# Side-chain changes in a nanobody against a PPC domain-containing protein

The target was a PPC domain-containing protein from the Terrabacteria group: MRVSTTSAGKVVLVRFDPDEDLLVGLRGAVEAAGLRQAAIVSGVGSLRRFRAHVVGKPELPTVDKFFQGEGPYDILAVTGLVIASRVHAHITVANTERTLGGHLEEGCRVLTFAVVTLLELPEAEIAGWDSVGPLR

The starting binder was a nanobody (VHH): EVQLVESGGGLVQPGRSLTLSCAASGFISDDYYMGWYRQAPGKQRELVAAIVGNIIIYADSVKGRFTISRDNAKNSIYLQMNSLRPEDTALYYCARGEYDEDGGLKKVWGQGTQVTVSS

Predicted starting complex, target first:
Amino acid sequence: MRVSTTSAGKVVLVRFDPDEDLLVGLRGAVEAAGLRQAAIVSGVGSLRRFRAHVVGKPELPTVDKFFQGEGPYDILAVTGLVIASRVHAHITVANTERTLGGHLEEGCRVLTFAVVTLLELPEAEIAGWDSVGPLR
Amino acid sequence: EVQLVESGGGLVQPGRSLTLSCAASGFISDDYYMGWYRQAPGKQRELVAAIVGNIIIYADSVKGRFTISRDNAKNSIYLQMNSLRPEDTALYYCARGEYDEDGGLKKVWGQGTQVTVSS
């Protein structure tokens, strides 16, 4: 296990219009705000289309299983990290039939609006923390 | 490797307008990140405006004054700069970006075009 301690930097709020792609927009916002390390701490809104992946087996090496859905979804959570300016986010959504979640992929199109909140971690030493296996 | 060529810079008075152009030697389809950046003397390069897919992003300092647009048929992007101020004086760069599998943005830069706003 490895621990890194840092102070918080600025808060970045990202507001999405209808039909915008959630992951594409988050990547753009990271670039515009000059974020290198950050926490993705919340997301609310709705989607007309959802796409994600999850781990496909309980052993290493694992595989990614991609899935998608058409129709309305409420966004219950967007959480994750920005590491070396790369977005690594998970999303949870629900509608009247199901609750779904996974690793955020391109293909999540906003229905009404979305707002995602990021907290900058300017001194965090977390390079490679989202890599598979032991840290090198 | 795609090459990017900026043009349209020059010396203008405050309150006037300029249009910058960036021509790419390769495709700049909706899938590519395309951006205008600027660097004033002694400052770091900063984003001015970007377009990727249907998303357009402006720096707060230029919002409402500058407009980015894309013409995929001409492999070009443009920056319409209105109500120019002396603080807009900088070398303006065009960039094309591609996201790698890990989500890192790899940019290719143009040579830049100088914009000077002075009375």
């Amino acid at each position: 296990m490895r621990v890194s301690t840092t102070s918080a930097g600025k808060v970045v709020l990202v507001r999405f219009d209808p039909d915008e792609d959630l992951l594409v927009g988050l990547r753009g916002a990271v670039e515009a705000a000059g974020l290198r390390q950050a926490a993705i701490v919340s997301g609310v809104g709705s989607l007309r289309r959802f796409r994600a992946h999850v781990v496909g087996k309980p052993e290493l090496p694992t595989v990614d299983k991609f899935f998608q859905g058409e129709g309305p979804y409420d966004i219950l959570a967007v959480t994750g990290l920005v590491i070396a300016s790369r977005v690594h986010a998970h999303i949870t959504v629900a509608n009247t039939e199901r609750t779904l979640g996974g690793h955020l992929e391109e293909g999540c199109r906003v229905l009404t609006f979305a707002v995602v909140t990021l907290l900058e971690l300017p001194e965090a030493e977390i390079a490679g923390w989202d890599s598979v296996g032991p840290l090198r | 490797e795609v090459q990017l060529v900026e043009s349209g810079g020059g010396l203008v008075q405050p309150g006037r307008s300029l249009t910058l152009s960036c021509a790419a030697s390769g495709f700049i389809s909706d899938d590519y990140y395309m951006g205008w950046y600027r660097q004033a003397p002694g400052k770091q390069r900063e984003l001015v405006a970007a377009i990727v897919g249907n998303i357009i992003i402006y720096a707060d300092s230029v919002k409402g004054r500058f407009t980015i647009s894309r013409d995929n048929a001409k492999n070009s992007i443009y920056l319409q700069m209105n109500s120019l101020r002396p603080e807009d004086t900088a070398l303006y760069y065009c960039a094309r970006g591609e996201y790698d599998e890990d989500g890192g943005l790899k940019k290719v830069w143009g040579q830049g075009t100088q914009v000077t706003v002075s009375s």

Residues are numbered sequentially along each chain, not by an antibody scheme. All structures were predicted, and every binding outcome was computed from them rather than measured.

The site centred on a target helix bearing V24, G25, R27, G28, A29, E31 and A32, bordered by loop residues D19, E20, D21 and R109 and by R86 on a strand. In the starting model, binder Y33, Y37, L105 and K107 surrounded target E31. From CDR2, V52, N54, I55 and I57 covered the stretch from target D19 to G28. Framework L47 lay against target A32, and Y99 of CDR3 against target R27. Each trial was made from the best design so far, called the baseline, and compared with it.

Trial 1. Y33P+G103S was predicted to bind far worse, and the starting design remained the baseline. Binder Y33 had rested against target E31, while G103 had only grazed target R27, S85 and R86. The variant could not be placed reliably, so its contacts were unknown. Proline removes the aromatic ring and constrains the backbone, and serine restricts a flexible glycine position, so either change could have been responsible.

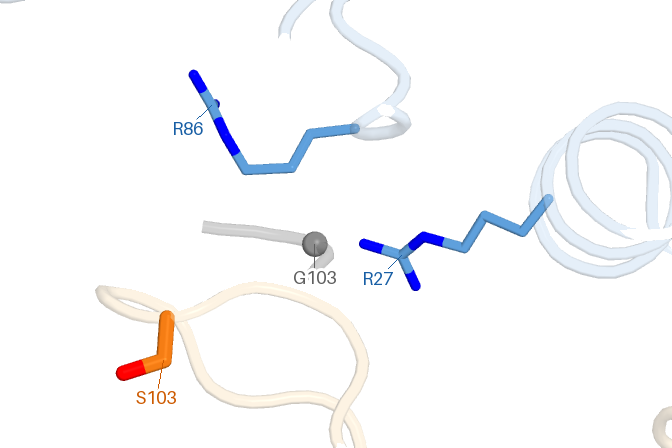
G103S near target R27 and R86, with the variant laid onto the earlier design's pose, the old side chain gray, the new one orange and target residues blue. Throughout, dashed lines are the polar contacts of just the one model drawn; only those that persist from model to model count as bonds in the text.

Trial 2. Y99W+G104A improved predicted binding and became the baseline. Tryptophan lay against target R27 as tyrosine had, and A104 made a real contact with target R86, which glycine had hardly reached. Binder N54 lost its contact with target E20. A broader ring may suit the arginine, and the added methyl may fill a small gap, but the trial did not separate the two.

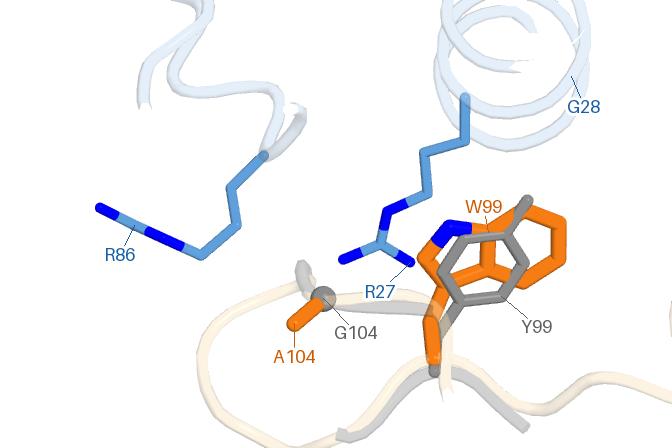
Y99W+G104A with target R27, G28 and R86.

Trial 3. I55K+G103D was expected to be a far weaker binder and was dropped. Binder I55 had sat against target E20 and V24, with G103 at the fringe of target R27, S85 and R86. No dependable bound arrangement emerged for the variant. Both new charges looked complementary to nearby target residues, but losing a hydrophobic contact or a flexible glycine may have outweighed any attraction.

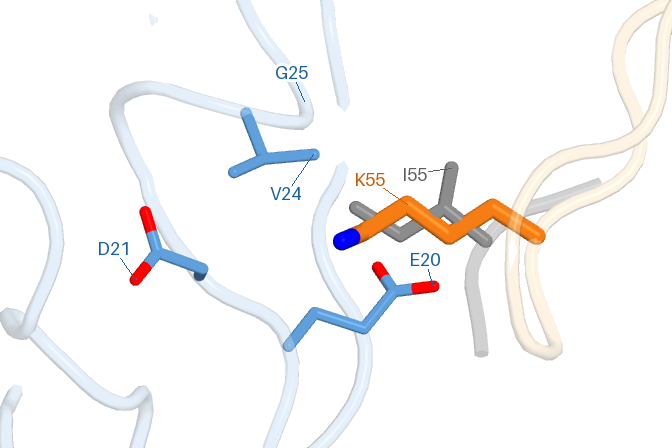
I55K with target E20, D21, V24 and G25.

Trial 4. With Y33F+I57N, predicted binding was greatly reduced, and the baseline stood. The ring at binder position 33 still met target E31. Binder I57 had covered target G28, whereas N57 lay against target A32, and binder L47 and I55 picked up target E31 and G25, respectively. A helical glycine leaves a shallow patch that a hydrophobic side chain can cover, so polar asparagine was a plausible culprit, although it was not tested alone.

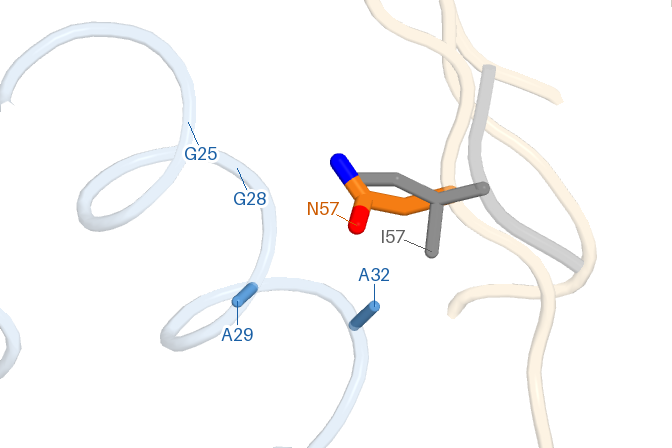
I57N with target G25, G28, A29 and A32.

Trial 5. D31K+Y33F was predicted to stabilize the complex, and both changes were carried forward. Binder position 31 had no persistent target contact as either residue. F33 kept the contact with target E31, and binder N54 gained a further hydrogen bond to target D19. The local contacts did not explain the gain, nor show which change caused it. The tyrosine hydroxyl did appear dispensable, which pointed to I57N as the likelier problem in trial 4.

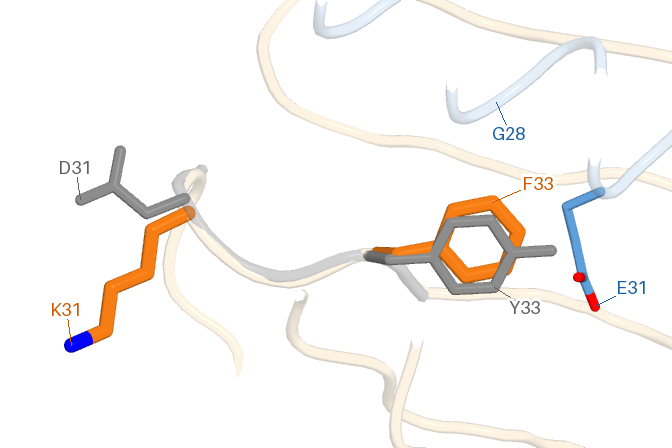
D31K+Y33F in the binder, with target G28 and E31.

Trial 6. G53D was predicted to bind better and became the baseline. Glycine had made no lasting contact, whereas aspartate formed a salt bridge with target R109. Next door, binder N54 regained its contact with target E20. As the only change, G53D could take the credit, most likely because it paired a carboxylate with an arginine at the edge of the site.

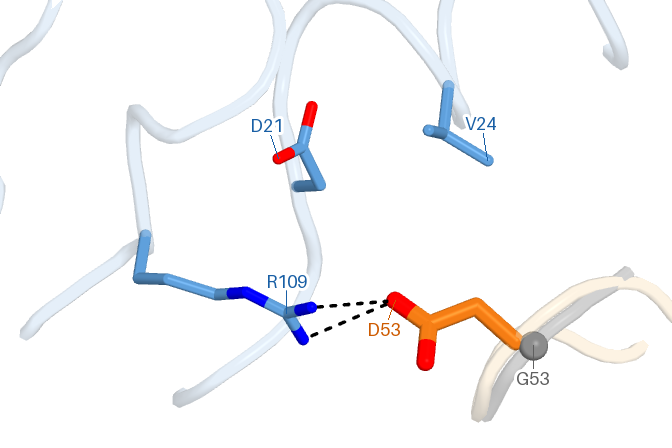
G53D with target D21, V24 and R109.

Trial 7. G103F reduced predicted binding and was not kept. Glycine had brushed target R27 and R86. The phenyl ring settled against R27, but binder A104 lost its contact with R86. The bulk, or the loss of glycine's backbone freedom, may have rearranged CDR3. A preference for glycine would also fit trials 1 and 3, though each included a second change.

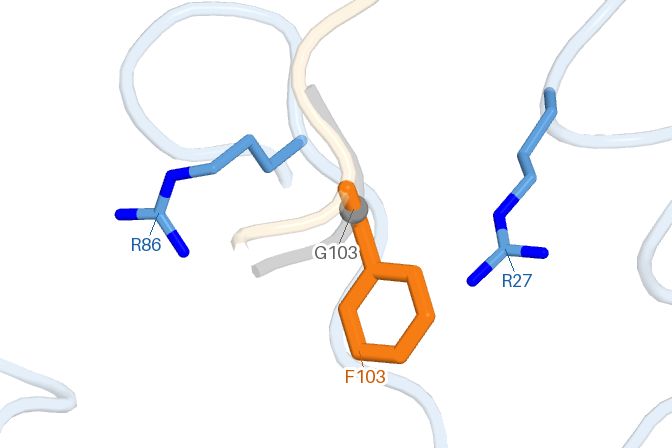
G103F with target R27 and R86.

Trial 8. W99E was predicted to destabilize the complex greatly, so tryptophan stayed. The indole had lain against target R27, but glutamate scarcely reached it, and binder L105 lost its contact with target E31. Despite the opposite charges, no salt bridge formed. This arginine seemed better served by a broad aromatic surface, which may also have helped hold the rest of CDR3 in place.

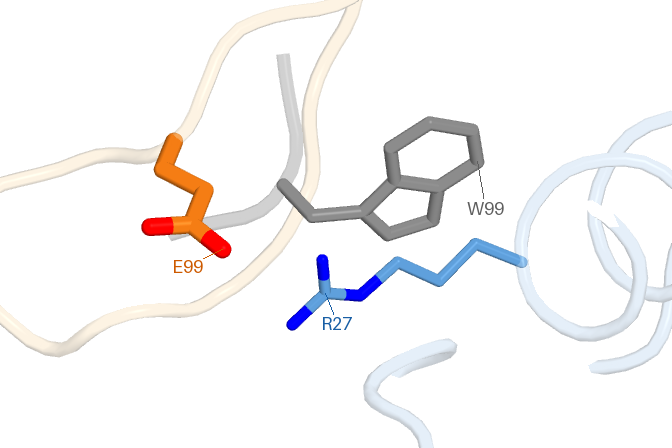
W99E with target R27, the old binder laid onto the new pose.

Trial 9. I55V was expected to be a much weaker binder and was set aside. Isoleucine had touched target E20 and V24, while valine kept E20 but met G25 in place of V24. This was a large penalty for removing a single carbon, and it suggested that the reach of isoleucine to V24 mattered more than hydrophobicity alone.

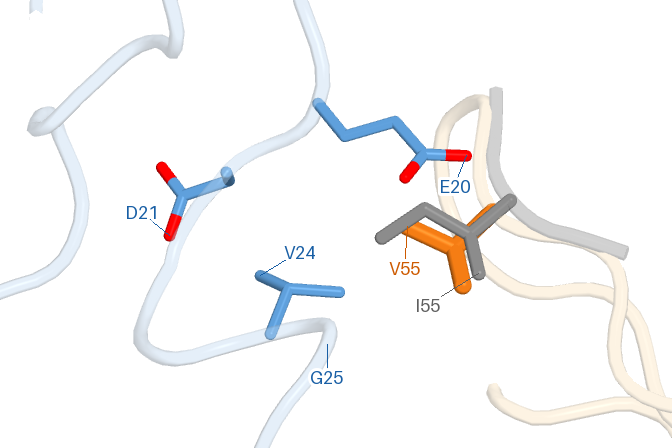
I55V with target E20, D21, V24 and G25.

Trial 10. For F33H+N54D, predicted binding was sharply reduced, and neither change was kept. H33 replaced the ring's packing against target E31 with a hydrogen bond. Binder N54 had hydrogen-bonded to target D19, including its backbone, and rested against target E20. D54 lost these contacts and put a negative charge close to D19. Exchanging an amide donor for a repelling carboxylate was the more obvious explanation, though histidine may have contributed.

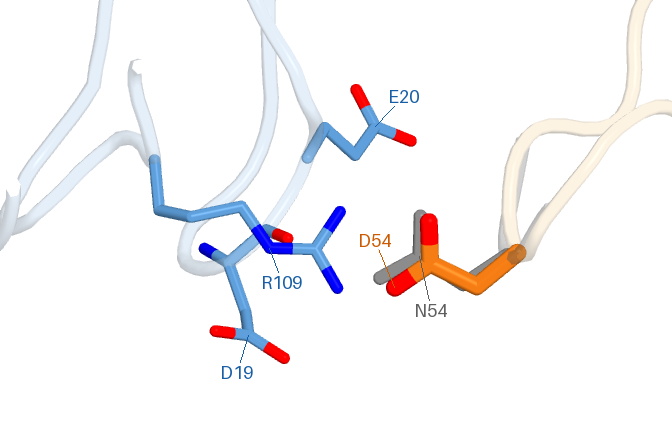
N54D with target D19, E20 and R109.

Trial 11. A104Y left predicted binding essentially unchanged, and the baseline kept alanine. Tyrosine preserved the packing against target R86 and added a hydrogen bond to it. There was evidently room for a large side chain, but the new bond may have done little more than replace bonds to water.

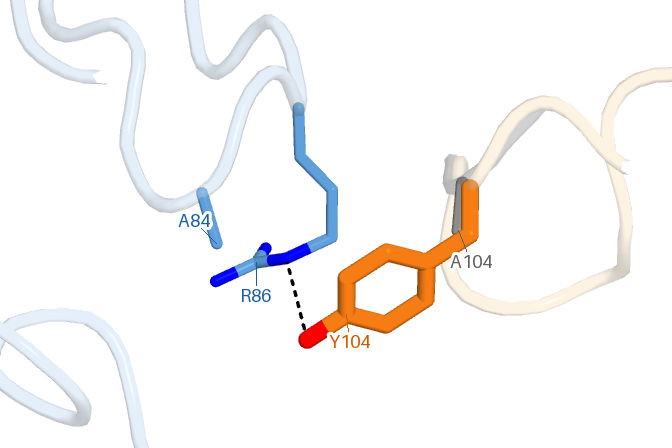
A104Y with target A84 and R86.

Trial 12. D53G+W99Y, which restored two starting residues, was predicted to bind worse and was discarded. The salt bridge to target R109 disappeared, as did the contact of binder N54 with target E20. Y99 still lay against target R27, and binder L47 gained a contact with target E31. Given trial 6, losing aspartate could have accounted for the decline, leaving any advantage of tryptophan over tyrosine unresolved.

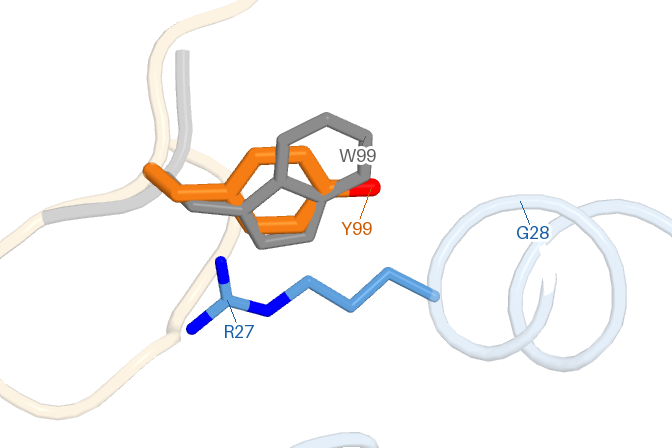
W99Y with target R27 and G28.

Trial 13. I55L+D102N was expected to be a weaker binder, and the baseline held. Leucine retained target E20 and V24 and added G25, while binder L47 gained target E31. Binder position 102 only skimmed target R86 before and after. The contacts offered no clear explanation. Leucine's different branching may have fitted less well, or removing a negative charge near R86 may have cost some attraction.

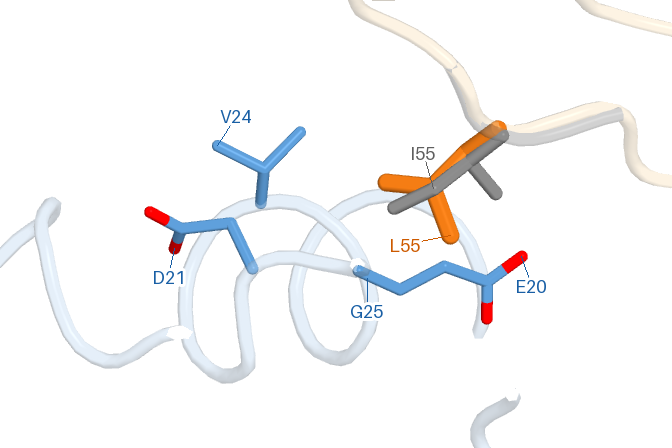
I55L with target E20, D21, V24 and G25.

Trial 14. With D53E+E98R, predicted binding stayed about the same, and neither change was adopted. E53 kept the salt bridge to target R109 and added a contact with target V24, but it also approached the target's acidic D21 and E106. Binder position 98 had no consistent target contact with either charge. Extra packing and extra repulsion may have cancelled, although an indirect effect of E98R could not be excluded.

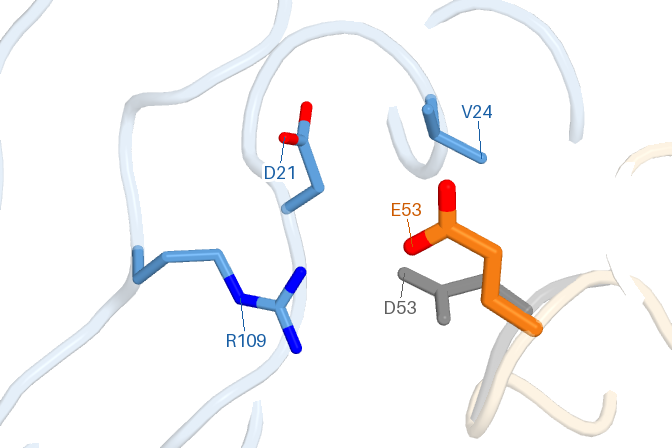
D53E with target D21, V24 and R109.

Trial 15. N54F+K107F was predicted to bind far worse and was not carried forward. F54 lay against target D19 and E20 without the hydrogen bonds of asparagine, and F107 touched target E31 without the salt bridge of lysine. Each change put a nonpolar ring where an acidic residue had had a polar partner. That probably explained the loss, but their separate shares were unknown.

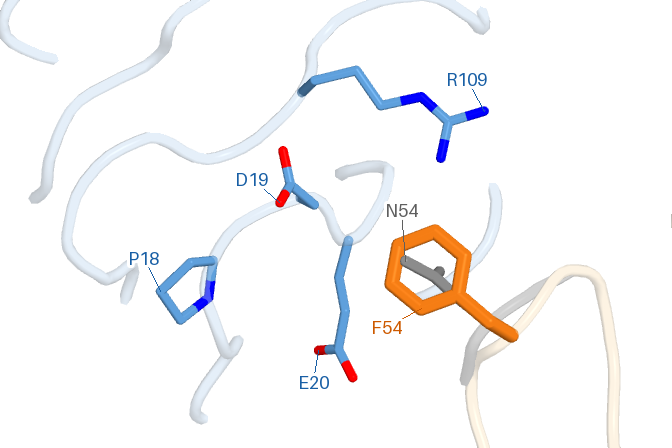
N54F with target P18, D19, E20 and R109.

The best design overall was the baseline from trial 6, carrying D31K+Y33F+G53D+Y99W+G104A: EVQLVESGGGLVQPGRSLTLSCAASGFISDKYFMGWYRQAPGKQRELVAAIVDNIIIYADSVKGRFTISRDNAKNSIYLQMNSLRPEDTALYYCARGEWDEDGALKKVWGQGTQVTVSS

It was predicted to bind far better than the start, and its interface was modelled with confidence.

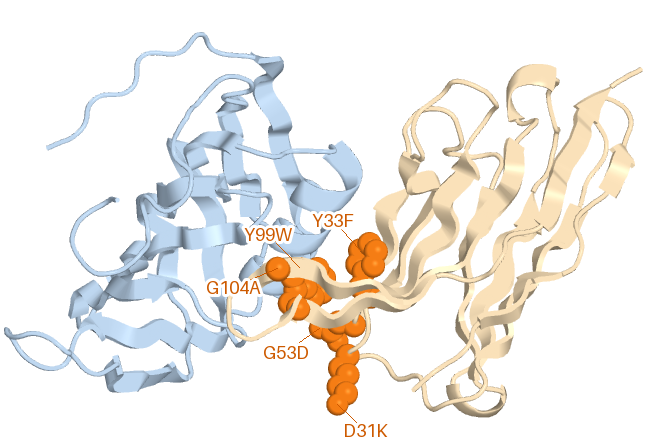
The whole final complex, with the target pale blue, the binder pale orange and the side chains that differ from the start as orange spheres.

For this target, the predictions favored a CDR2 that combined polar partners for the loops with close hydrophobic cover for the helix. That meant an acidic residue at binder position 53 for target R109, asparagine at 54 to hydrogen-bond to target D19, isoleucine at 55 for target E20 and V24, and probably isoleucine at 57 over target G28. In CDR3 they favored an aromatic residue at 99 against target R27, glycine at 103, and either alanine or tyrosine at 104 against target R86.

Around target E31, the favored design placed F33 and L105 for packing, Y37 for a hydrogen bond and K107 for a salt bridge. Binder L47 and V52 covered target A32 and V24, though like Y37 and L105 they were never varied. The clearest things to avoid in the binder, each predicted from a single change, were shortening I55, putting an acid at 99 and adding a bulky ring at 103. Paired changes also argued, less directly, against proline at 33, an acid or a nonpolar ring at 54, polar residues at 55 or 57, and removing the positive charge at 107.